# Mutating a nanobody against an ABM domain-containing protein

Target, an ABM domain-containing protein: MVDIGGVRLSGRMICATKAEADAVRQHLDAHIERTRAEPGCLLFEITPLGGGHAWSVEELWTDAPTFREHQRRAADSAWGRATAGIERRYRVEGLTPED

Starting nanobody, numbered sequentially along its chain: EVQLLESGGGEVQPGGSLRLSCAASGFTIGDYAMSWYRQAPGKQREWVSIINYNGATVYAESVKGRFTISRDNAKNTLYLQMSSLRAEDTAVYYCARFRPLDDDEPPSIFYLYWGQGTLVTVKP

Structure prediction before any mutation:
């Protein structure tokens, strides 16, 4: 892995129920399209895993402010409302805790 | 099957130019963020540049102003135009695409598809 700078996110969304997986499938395309148009988005790729209940999530953002603004917008979106309860196991690199 | 094939490397004098190509198959290159990496002998592979879905580009500081990443979607090919080459640019150059995690893989690192690489040698 090389250091591109910025904020990197990698992980999985893991659905516990068919209803959660259906919500992902219903809203995913619009979420991807919107996210890729956001300032600072360098990479945003969400890929179904086998079995139909989990997705791989890979993101790269130019800096912490653009990443945080994305998170705010996503949480307030139809995507965010429909998927709020879905387990996310993410690793995020490149964020600095405030002093 | 995702395949990436780099070409265009060679030997060049300091200050010279080369254009690297990466022919992609098994996917449409314009649908993905695409990157160049390089690895000098005995060193870790390092990132060089990325081009995203909208054509936005970012470069490592060491190459900014000298290298230009681009792509030709009709030919499904990624390019790296290198100019003002220096001895420290000597490396094997790889094009790359991020690969999704498999079910069993730890999420602690980004995984990549990449090719065999193409050697660029800048004479001392």
């Amino acid at each position: 892995m090389v250091d591109i700078g910025g904020v990197r996110l990698s992980g999985r969304m893991i659905c516990a129920t068919k209803a959660e997986a259906d919500a992902v499938r219903q809203h995913l395309d619009a979420h991807i399209e919107r996210t890729r148009a956001e300032p600072g988005c360098l990479l945003f790729e969400i890929t179904p895993l086998g079995g139909g209940h989990a997705w791989s999530v890979e993101e790269l953002w130019t800096d912490a402010p653009t990443f945080r603004e994305h998170q705010r917008r996503a949480a307030d979106s139809a995507w965010g409302r429909a998927t709020a309860g879905i387990e996310r196991r993410y690793r995020v690199e490149g964020l600095t805790p405030e002093d | 099957e995702v395949q990436l094939l780099e070409s265009g490397g060679g030997e060049v004098q300091p200050g010279g130019s080369l254009r690297l190509s990466c022919a992609a198959s098994g996917f449409t290159i314009g649908d993905y963020a695409m990157s160049w990496y390089r690895q000098a002998p005995g060193k870790q592979r390092e990132w060089v540049s990325i081009i995203n879905y909208n054509g936005a580009t970012v470069y490592a500081e060491s190459v900014k102003g000298r290298f230009t990443i681009s792509r030709d979607n009709a030919k499904n090919t990624l390019y790296l135009q290198m100019s003002s080459l220096r001895a420290e640019d000597t490396a094997v150059y790889y094009c790359a695409r991020f690969r999704p995690l498999d079910d069993d893989e730890p999420p602690s690192i980004f995984y990549l598809y990449w090719g065999q690489g193409t050697l660029v040698t800048v004479k001392p």

All structures and outcomes here are predicted rather than measured, and real binding may differ.

## Step 1: Asp102Thr

Problem: Asp102, in the binder's CDR3 loop, hydrogen-bonds through its backbone to target Arg12. What does Asp102Thr do?

Solution: Predicted binding is stronger, and this variant becomes the template, the best design so far. Thr102 keeps the bond. Binder Tyr32 gains contact with target Glu45, and binder Pro107 with target Arg91, while binder Leu101 loses a bond to target Ser56. The cause may be indirect, perhaps a shift in the loop.

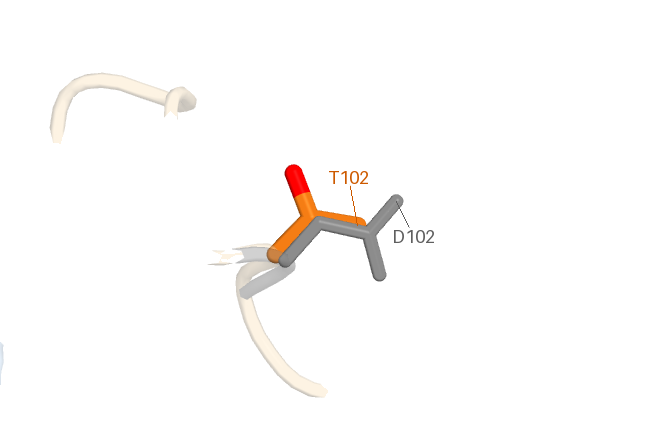
Asp102Thr, with the old side chain gray and the new one orange; target residues, blue in other close-ups, are too distant to be drawn. The close-ups each come from a single predicted structure, whose polar contacts are dashed; a bond that most other predictions lack is treated as absent in the text.

## Step 2: Leu112Tyr

Problem: Leu112 in CDR3 has no consistent contact with the target. How does Leu112Tyr fare?

Solution: The mutation is predicted to be neutral, so the template stays. Tyr112 only grazes target Ile4, and the contacts gained and lost elsewhere may cancel out.

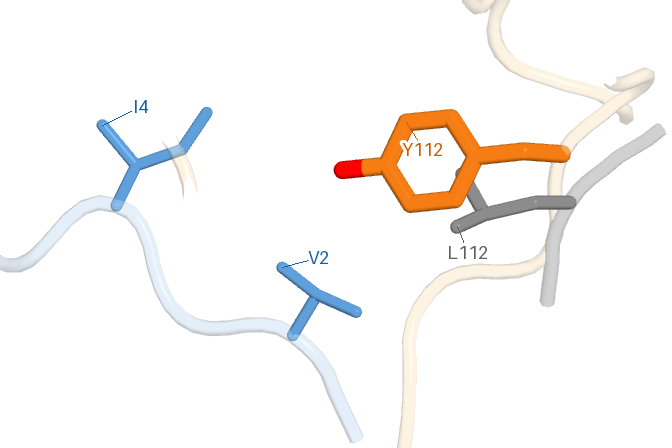
Leu112Tyr with target Val2 and Ile4.

## Step 3: Ser108Gly

Problem: Ser108 in CDR3 lightly brushes target Arg91 and Glu93. What follows when Ser108Gly removes its side chain?

Solution: Predicted affinity increases, and Gly108 joins the template. Its backbone hydrogen-bonds to target Ser10, and the backbone of binder Leu101 now bonds to target Glu58. Glycine allows backbone angles that other residues resist, which may let the loop settle against these target strands.

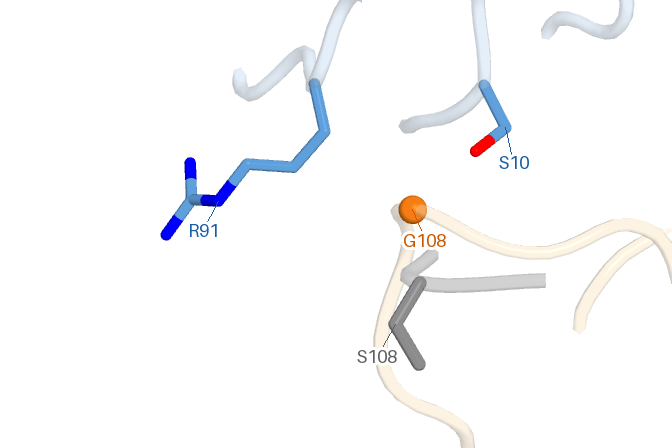
Ser108Gly with target Ser10 and Arg91.

## Step 4: Asn52Gln and Asp103Leu

Problem: Asn52 in CDR2 hydrogen-bonds to the backbone of target Cys41 and rests against target Leu42. In CDR3, the backbone of Asp103 bonds to target Arg12. What do Asn52Gln and Asp103Leu do together?

Solution: Predicted binding is much weaker, and neither is kept. Gln52 still touches target Leu42 but loses the Cys41 bond, while Leu103 keeps its backbone bond and reaches target Leu49. This step alone cannot separate their effects.

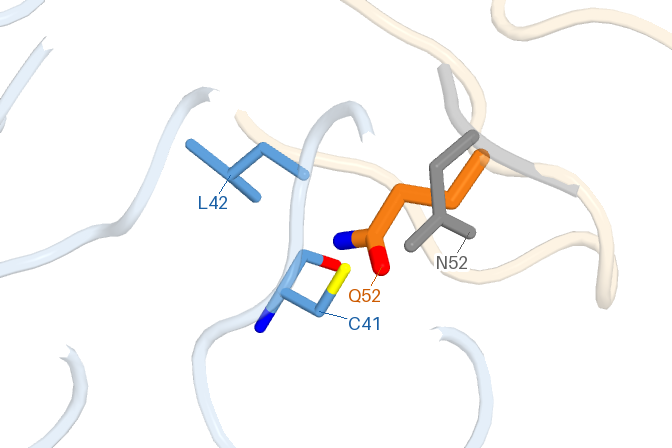
Asn52Gln with target Cys41 and Leu42.

## Step 5: Asn52Gln

Problem: The template's Asn52 engages target Cys41 and Leu42. What happens with Asn52Gln alone?

Solution: Predicted affinity decreases sharply, so Asn52 stays. This mutation is enough to produce a loss like that of step 4. Here Gln52 keeps the bond to target Cys41 but leaves Leu42, and binder Tyr53, Asn54 and Phe110 each lose a contact. The extra methylene group may displace CDR2.

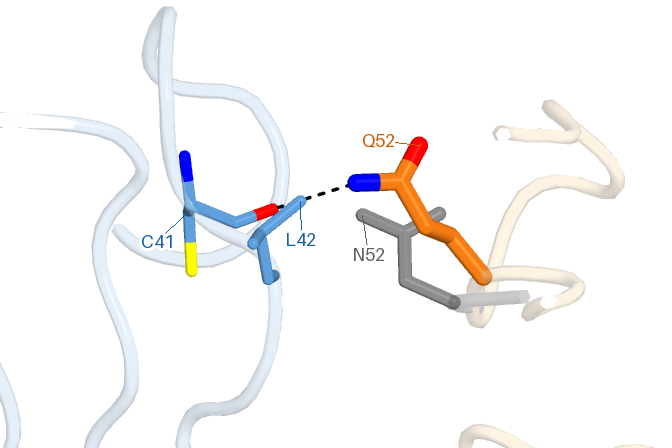
Asn52Gln on its own, with target Cys41 and Leu42.

## Step 6: Asp103Glu

Problem: Binder Asp103 has a backbone bond to target Arg12. Does lengthening the acid through Asp103Glu matter?

Solution: Predicted affinity is about the same, and the template stands. Glu103 makes the same bond, which probably depends little on the side chain.

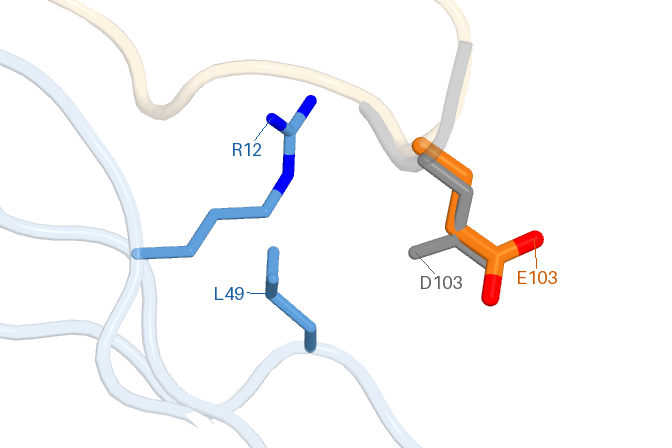
Asp103Glu with target Arg12 and Leu49.

## Step 7: Asn54Arg and Phe110Leu

Problem: Asn54 in CDR2 hydrogen-bonds to the backbone of target Arg36. Phe110 in CDR3 lies against target Arg8, Ser10, Leu43, Glu58 and Leu60. How does Asn54Arg with Phe110Leu fare?

Solution: The pair is predicted to be neutral and is not adopted. Arg54 trades the bond for contact with target Ala37, and Leu110 retains only target Arg8. Gains elsewhere, including a backbone bond from binder Gly108 to target Arg8, may offset the missing ring.

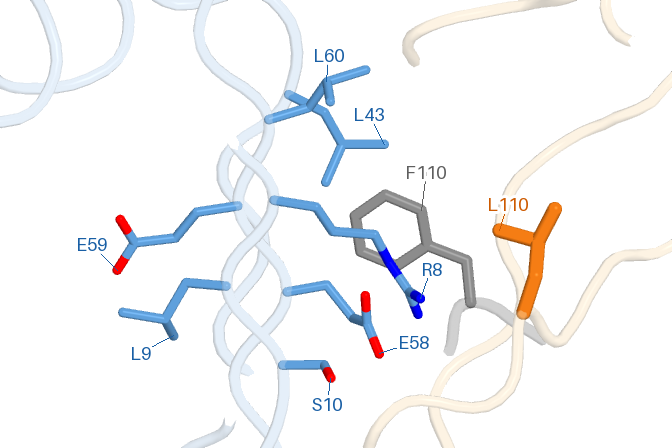
Phe110Leu with target Arg8, Ser10, Leu43, Glu58, Leu60 and their neighbors.

## Step 8: Tyr53Trp

Problem: Tyr53 in CDR2 touches target Arg36, Leu43 and Glu45, and hydrogen-bonds to Glu45 and the backbone of target Phe44. What does Tyr53Trp do?

Solution: It is expected to reduce affinity, so Tyr53 remains. Trp53 contacts target Arg36 and Cys41 through Phe44, and bonds to the Arg36 backbone, but both original hydrogen bonds disappear. Broader packing apparently cannot replace tyrosine's polar interactions.

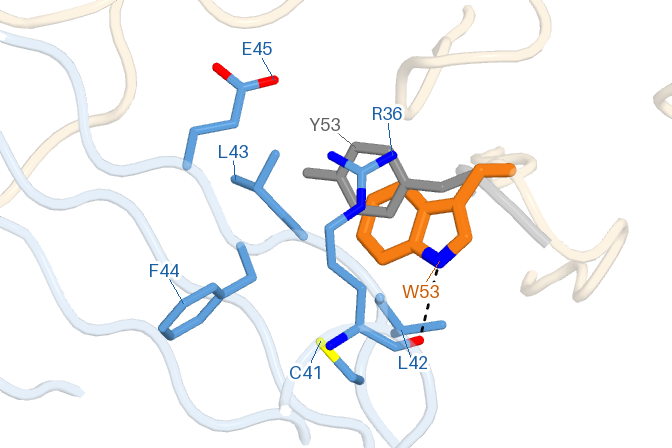
Tyr53Trp with target Arg36 and Cys41 through Glu45.

## Step 9: Asn52Pro

Problem: Binder Asn52 bonds to target Cys41 and leans on target Leu42. What is the effect of Asn52Pro?

Solution: Predicted binding is essentially unchanged, and the template keeps Asn52. Pro52 touches target Leu42 without the hydrogen bond, and binder Tyr53 gains packing against target Phe44. Since glutamine can keep that bond and still fare badly, compact shape may matter more here.

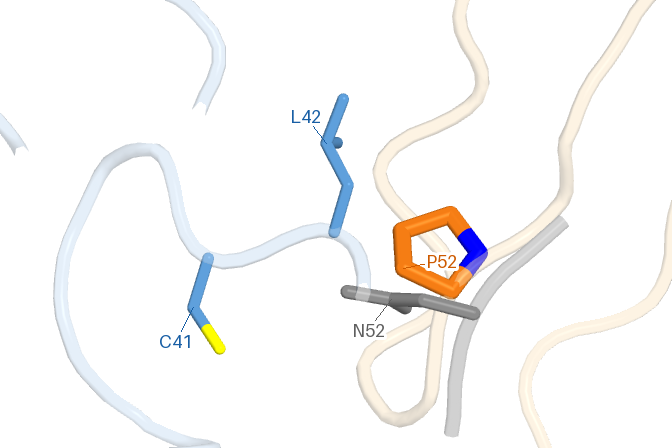
Asn52Pro with target Cys41 and Leu42.

## Step 10: Phe98Trp

Problem: Phe98 in CDR3 sits against target Ile4 and Leu43. How does the larger ring of Phe98Trp fare?

Solution: It is disfavored by the calculation and set aside. Trp98 keeps target Leu43 but exchanges Ile4 for Glu45 and Glu58, while binder Tyr32 loses target Glu45. Two acidic neighbors may suit a largely nonpolar ring less well than isoleucine does.

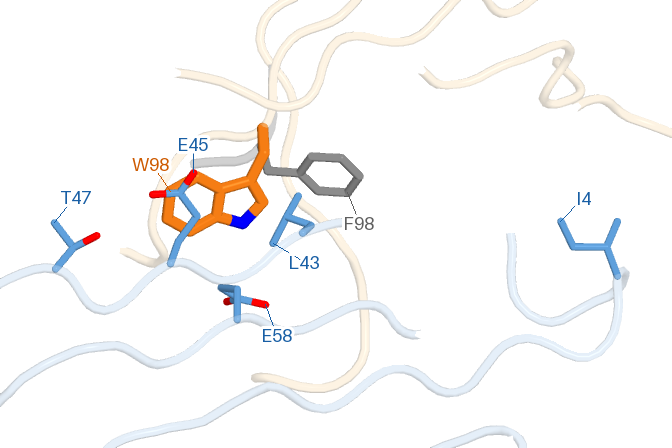
Phe98Trp with target Ile4, Leu43, Glu45, Thr47 and Glu58.

## Step 11: Asp103Ser

Problem: Binder Asp103 carries a negative charge, and its backbone bonds to the positively charged target Arg12. What does Asp103Ser change?

Solution: Predicted affinity holds steady, and the template is retained. Ser103 preserves the backbone bond, suggesting that the charge contributes little.

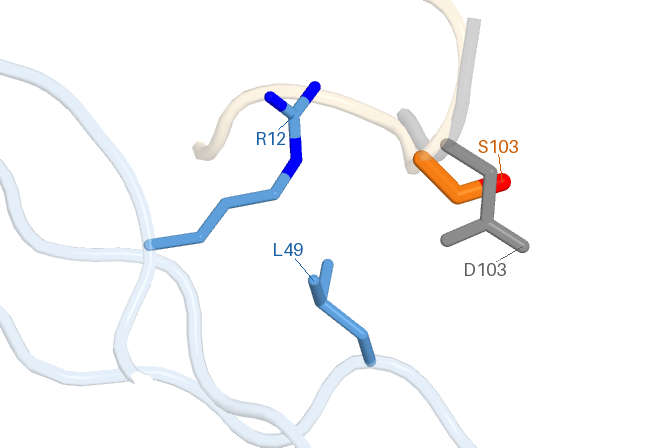
Asp103Ser with target Arg12 and Leu49.

## Step 12: Asn52Leu

Problem: Binder Asn52 meets the target loop at Cys41 and Leu42. What happens when Asn52Leu makes it nonpolar?

Solution: The mutation is predicted to be strongly deleterious and is dropped. Leu52 touches target Leu42 without bonding to Cys41, and binder Tyr53, Asn54 and Val58 each lose a contact. Proline loses these too, so the losses alone do not explain the result. Leucine, like glutamine, may be too bulky.

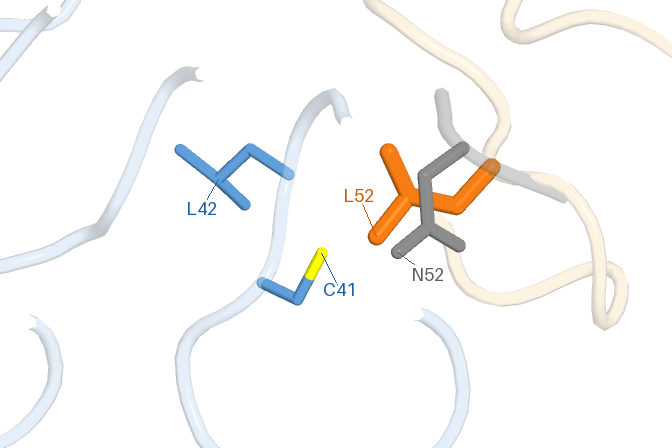
Asn52Leu with target Cys41 and Leu42.

## Step 13: Tyr32His and Tyr53Gln

Problem: Tyr32 in CDR1 rests on target Glu45, while binder Tyr53 engages target Arg36, Leu43, Phe44 and Glu45. What follows from Tyr32His with Tyr53Gln?

Solution: Predicted binding is weaker, and both tyrosines stay. His32 only skims target Glu45, and Gln53 makes faint contacts with no hydrogen bonds. Losing Tyr53 is a plausible cause given step 8, although Tyr32His may contribute.

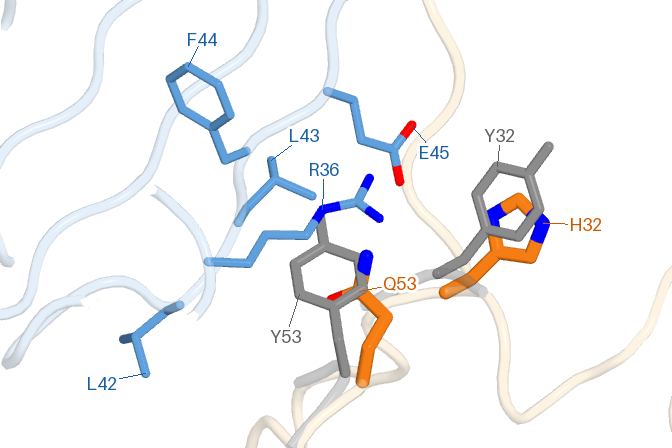
Tyr53Gln and Tyr32His with target Arg36 and Leu42 through Glu45.

## Step 14: Pro100Asn and Asp103Phe

Problem: In CDR3, Pro100 lies against target Thr47, and the Asp103 backbone bonds to target Arg12. How does Pro100Asn with Asp103Phe fare?

Solution: The pair is expected to reduce affinity greatly and is discarded. Asn100 adds a hydrogen bond to target Thr47 and Phe103 keeps its backbone bond, so their contacts do not explain the drop. Proline may brace the loop, but neither mutation is tested alone.

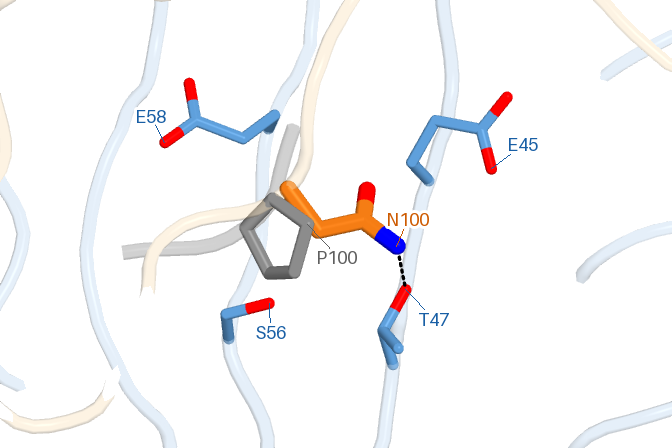
Pro100Asn with target Glu45, Thr47, Ser56 and Glu58.

## Step 15: Asn54Arg and Leu112Tyr

Problem: Binder Asn54 bonds to the backbone of target Arg36, and in the current template Leu112 touches target Val2. What do Asn54Arg and Leu112Tyr do together?

Solution: They are expected to enhance affinity, and both enter the template. Arg54 rests on target Ala37. Tyr112 and the binder's framework Tyr37 each contact target Met1 and hydrogen-bond to target Asp3, whose carboxylate suits their hydroxyl groups. This hold on the target's N-terminus may explain the gain. However, Leu112Tyr alone is neutral on an earlier template, so neither mutation earns sole credit.

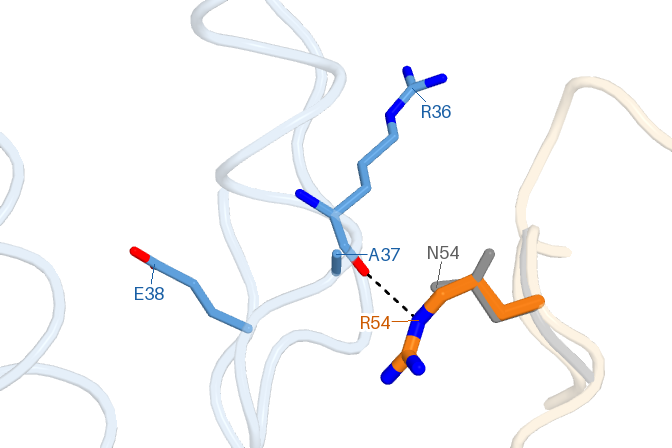
Asn54Arg with target Arg36, Ala37 and Glu38.

## Step 16: Asp103Lys

Problem: The backbone of binder Asp103 still bonds to target Arg12. What does the charge reversal Asp103Lys do?

Solution: The calculation shows no clear preference, and Asp103 stays. Lys103 keeps the bond despite carrying the same charge as its partner, again pointing to a main-chain role.

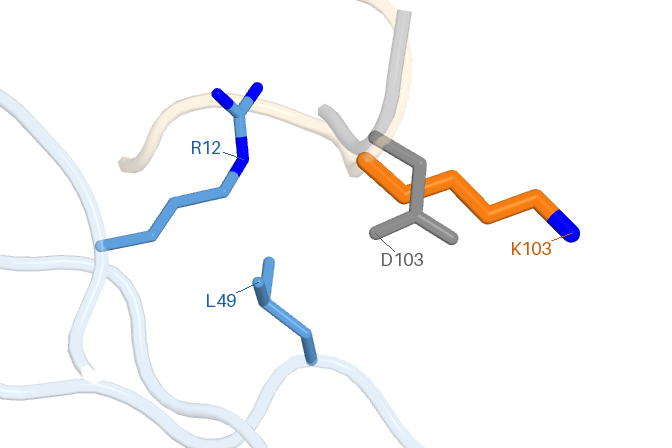
Asp103Lys with target Arg12 and Leu49.

## Step 17: Arg54Ile

Problem: Binder Arg54 contacts Ala37 in a target helix. What is the effect of Arg54Ile?

Solution: It is predicted to be neutral, leaving the template as it is. Ile54 only brushes target Arg36 and Ala37, so arginine's charge and packing seem dispensable.

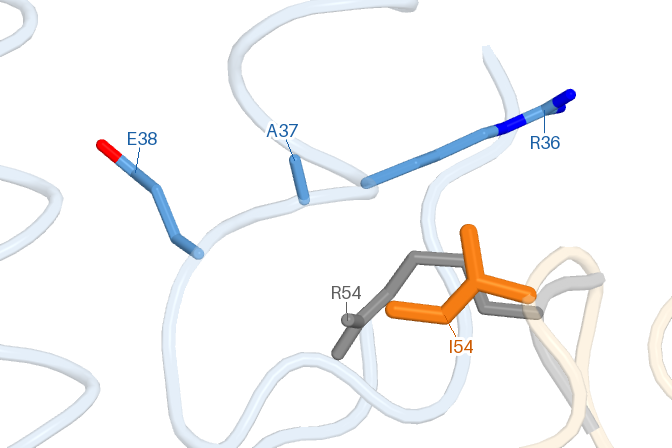
Arg54Ile with target Arg36, Ala37 and Glu38.

## Step 18: Asp103Leu and Phe110Tyr

Problem: Binder Asp103 has its backbone bond to target Arg12, and binder Phe110 nestles among target Arg8, Leu43, Glu58 and Leu60. How does Asp103Leu with Phe110Tyr fare?

Solution: Predicted affinity decreases, and the pair is not kept. Leu103 retains the bond and adds target Leu49. Tyr110 keeps target Arg8 and hydrogen-bonds to target Glu93, but leaves its other three partners. Binder Tyr37 also loses target Asp3. The new hydroxyl may draw the ring away from the target's leucines, though the two effects are not separated.

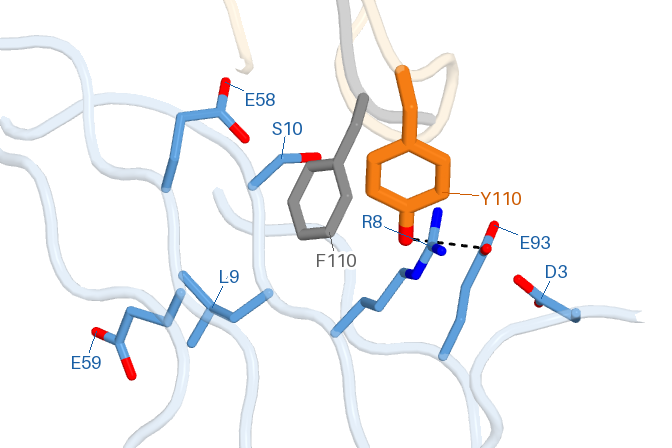
Phe110Tyr with target residues including Asp3, Arg8, Ser10, Glu58 and Glu93.

## The resulting design: Asn54Arg, Asp102Thr, Ser108Gly and Leu112Tyr

The best design overall is the template from step 15, with far stronger predicted binding than the starting nanobody.

Final sequence: EVQLLESGGGEVQPGGSLRLSCAASGFTIGDYAMSWYRQAPGKQREWVSIINYRGATVYAESVKGRFTISRDNAKNTLYLQMSSLRAEDTAVYYCARFRPLTDDEPPGIFYYYWGQGTLVTVKP

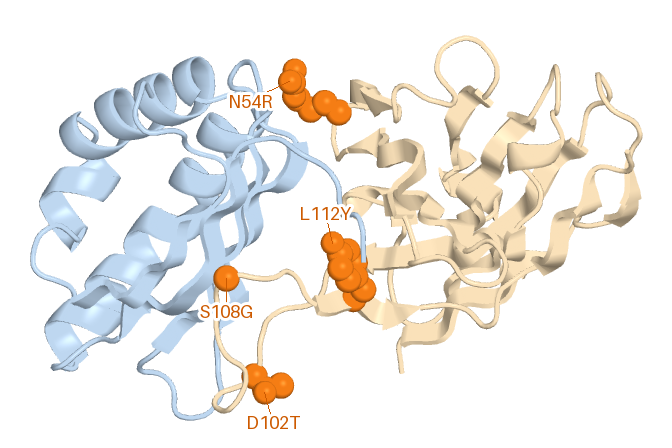
The final complex, with the target pale blue, the binder pale orange and the side chains that differ from the start as orange spheres.

## What this target wants from a binder

In the binder's CDR2, the predictions favor a compact asparagine or proline at 52 and a tyrosine at 53, which hydrogen-bonds to target Phe44 and Glu45. Position 54 accepts isoleucine about as well as arginine.

In CDR3, they favor backbone bonds to target Ser10, Arg12 and Glu58, with threonine at binder position 102 and glycine at 108. Position 103 tolerates acidic, basic and small polar side chains. The preferred design keeps Pro100 against target Thr47, and Phe98 and Phe110 against target Leu43, although leucine at 110 is tolerated alongside Asn54Arg. With Arg54 and Tyr112 both present, the target's N-terminal residues are held by binder Tyr112 and framework residues, including Tyr37 and Gln44 through Trp47.

The predictions argue against glutamine or leucine at binder position 52 and tryptophan at 53 or 98. Tyr53Gln, Pro100Asn and Phe110Tyr are also suspect, though each appears only in a pair. Across these variants, a larger ring or an extra hydrogen bond does not by itself bring stronger predicted binding.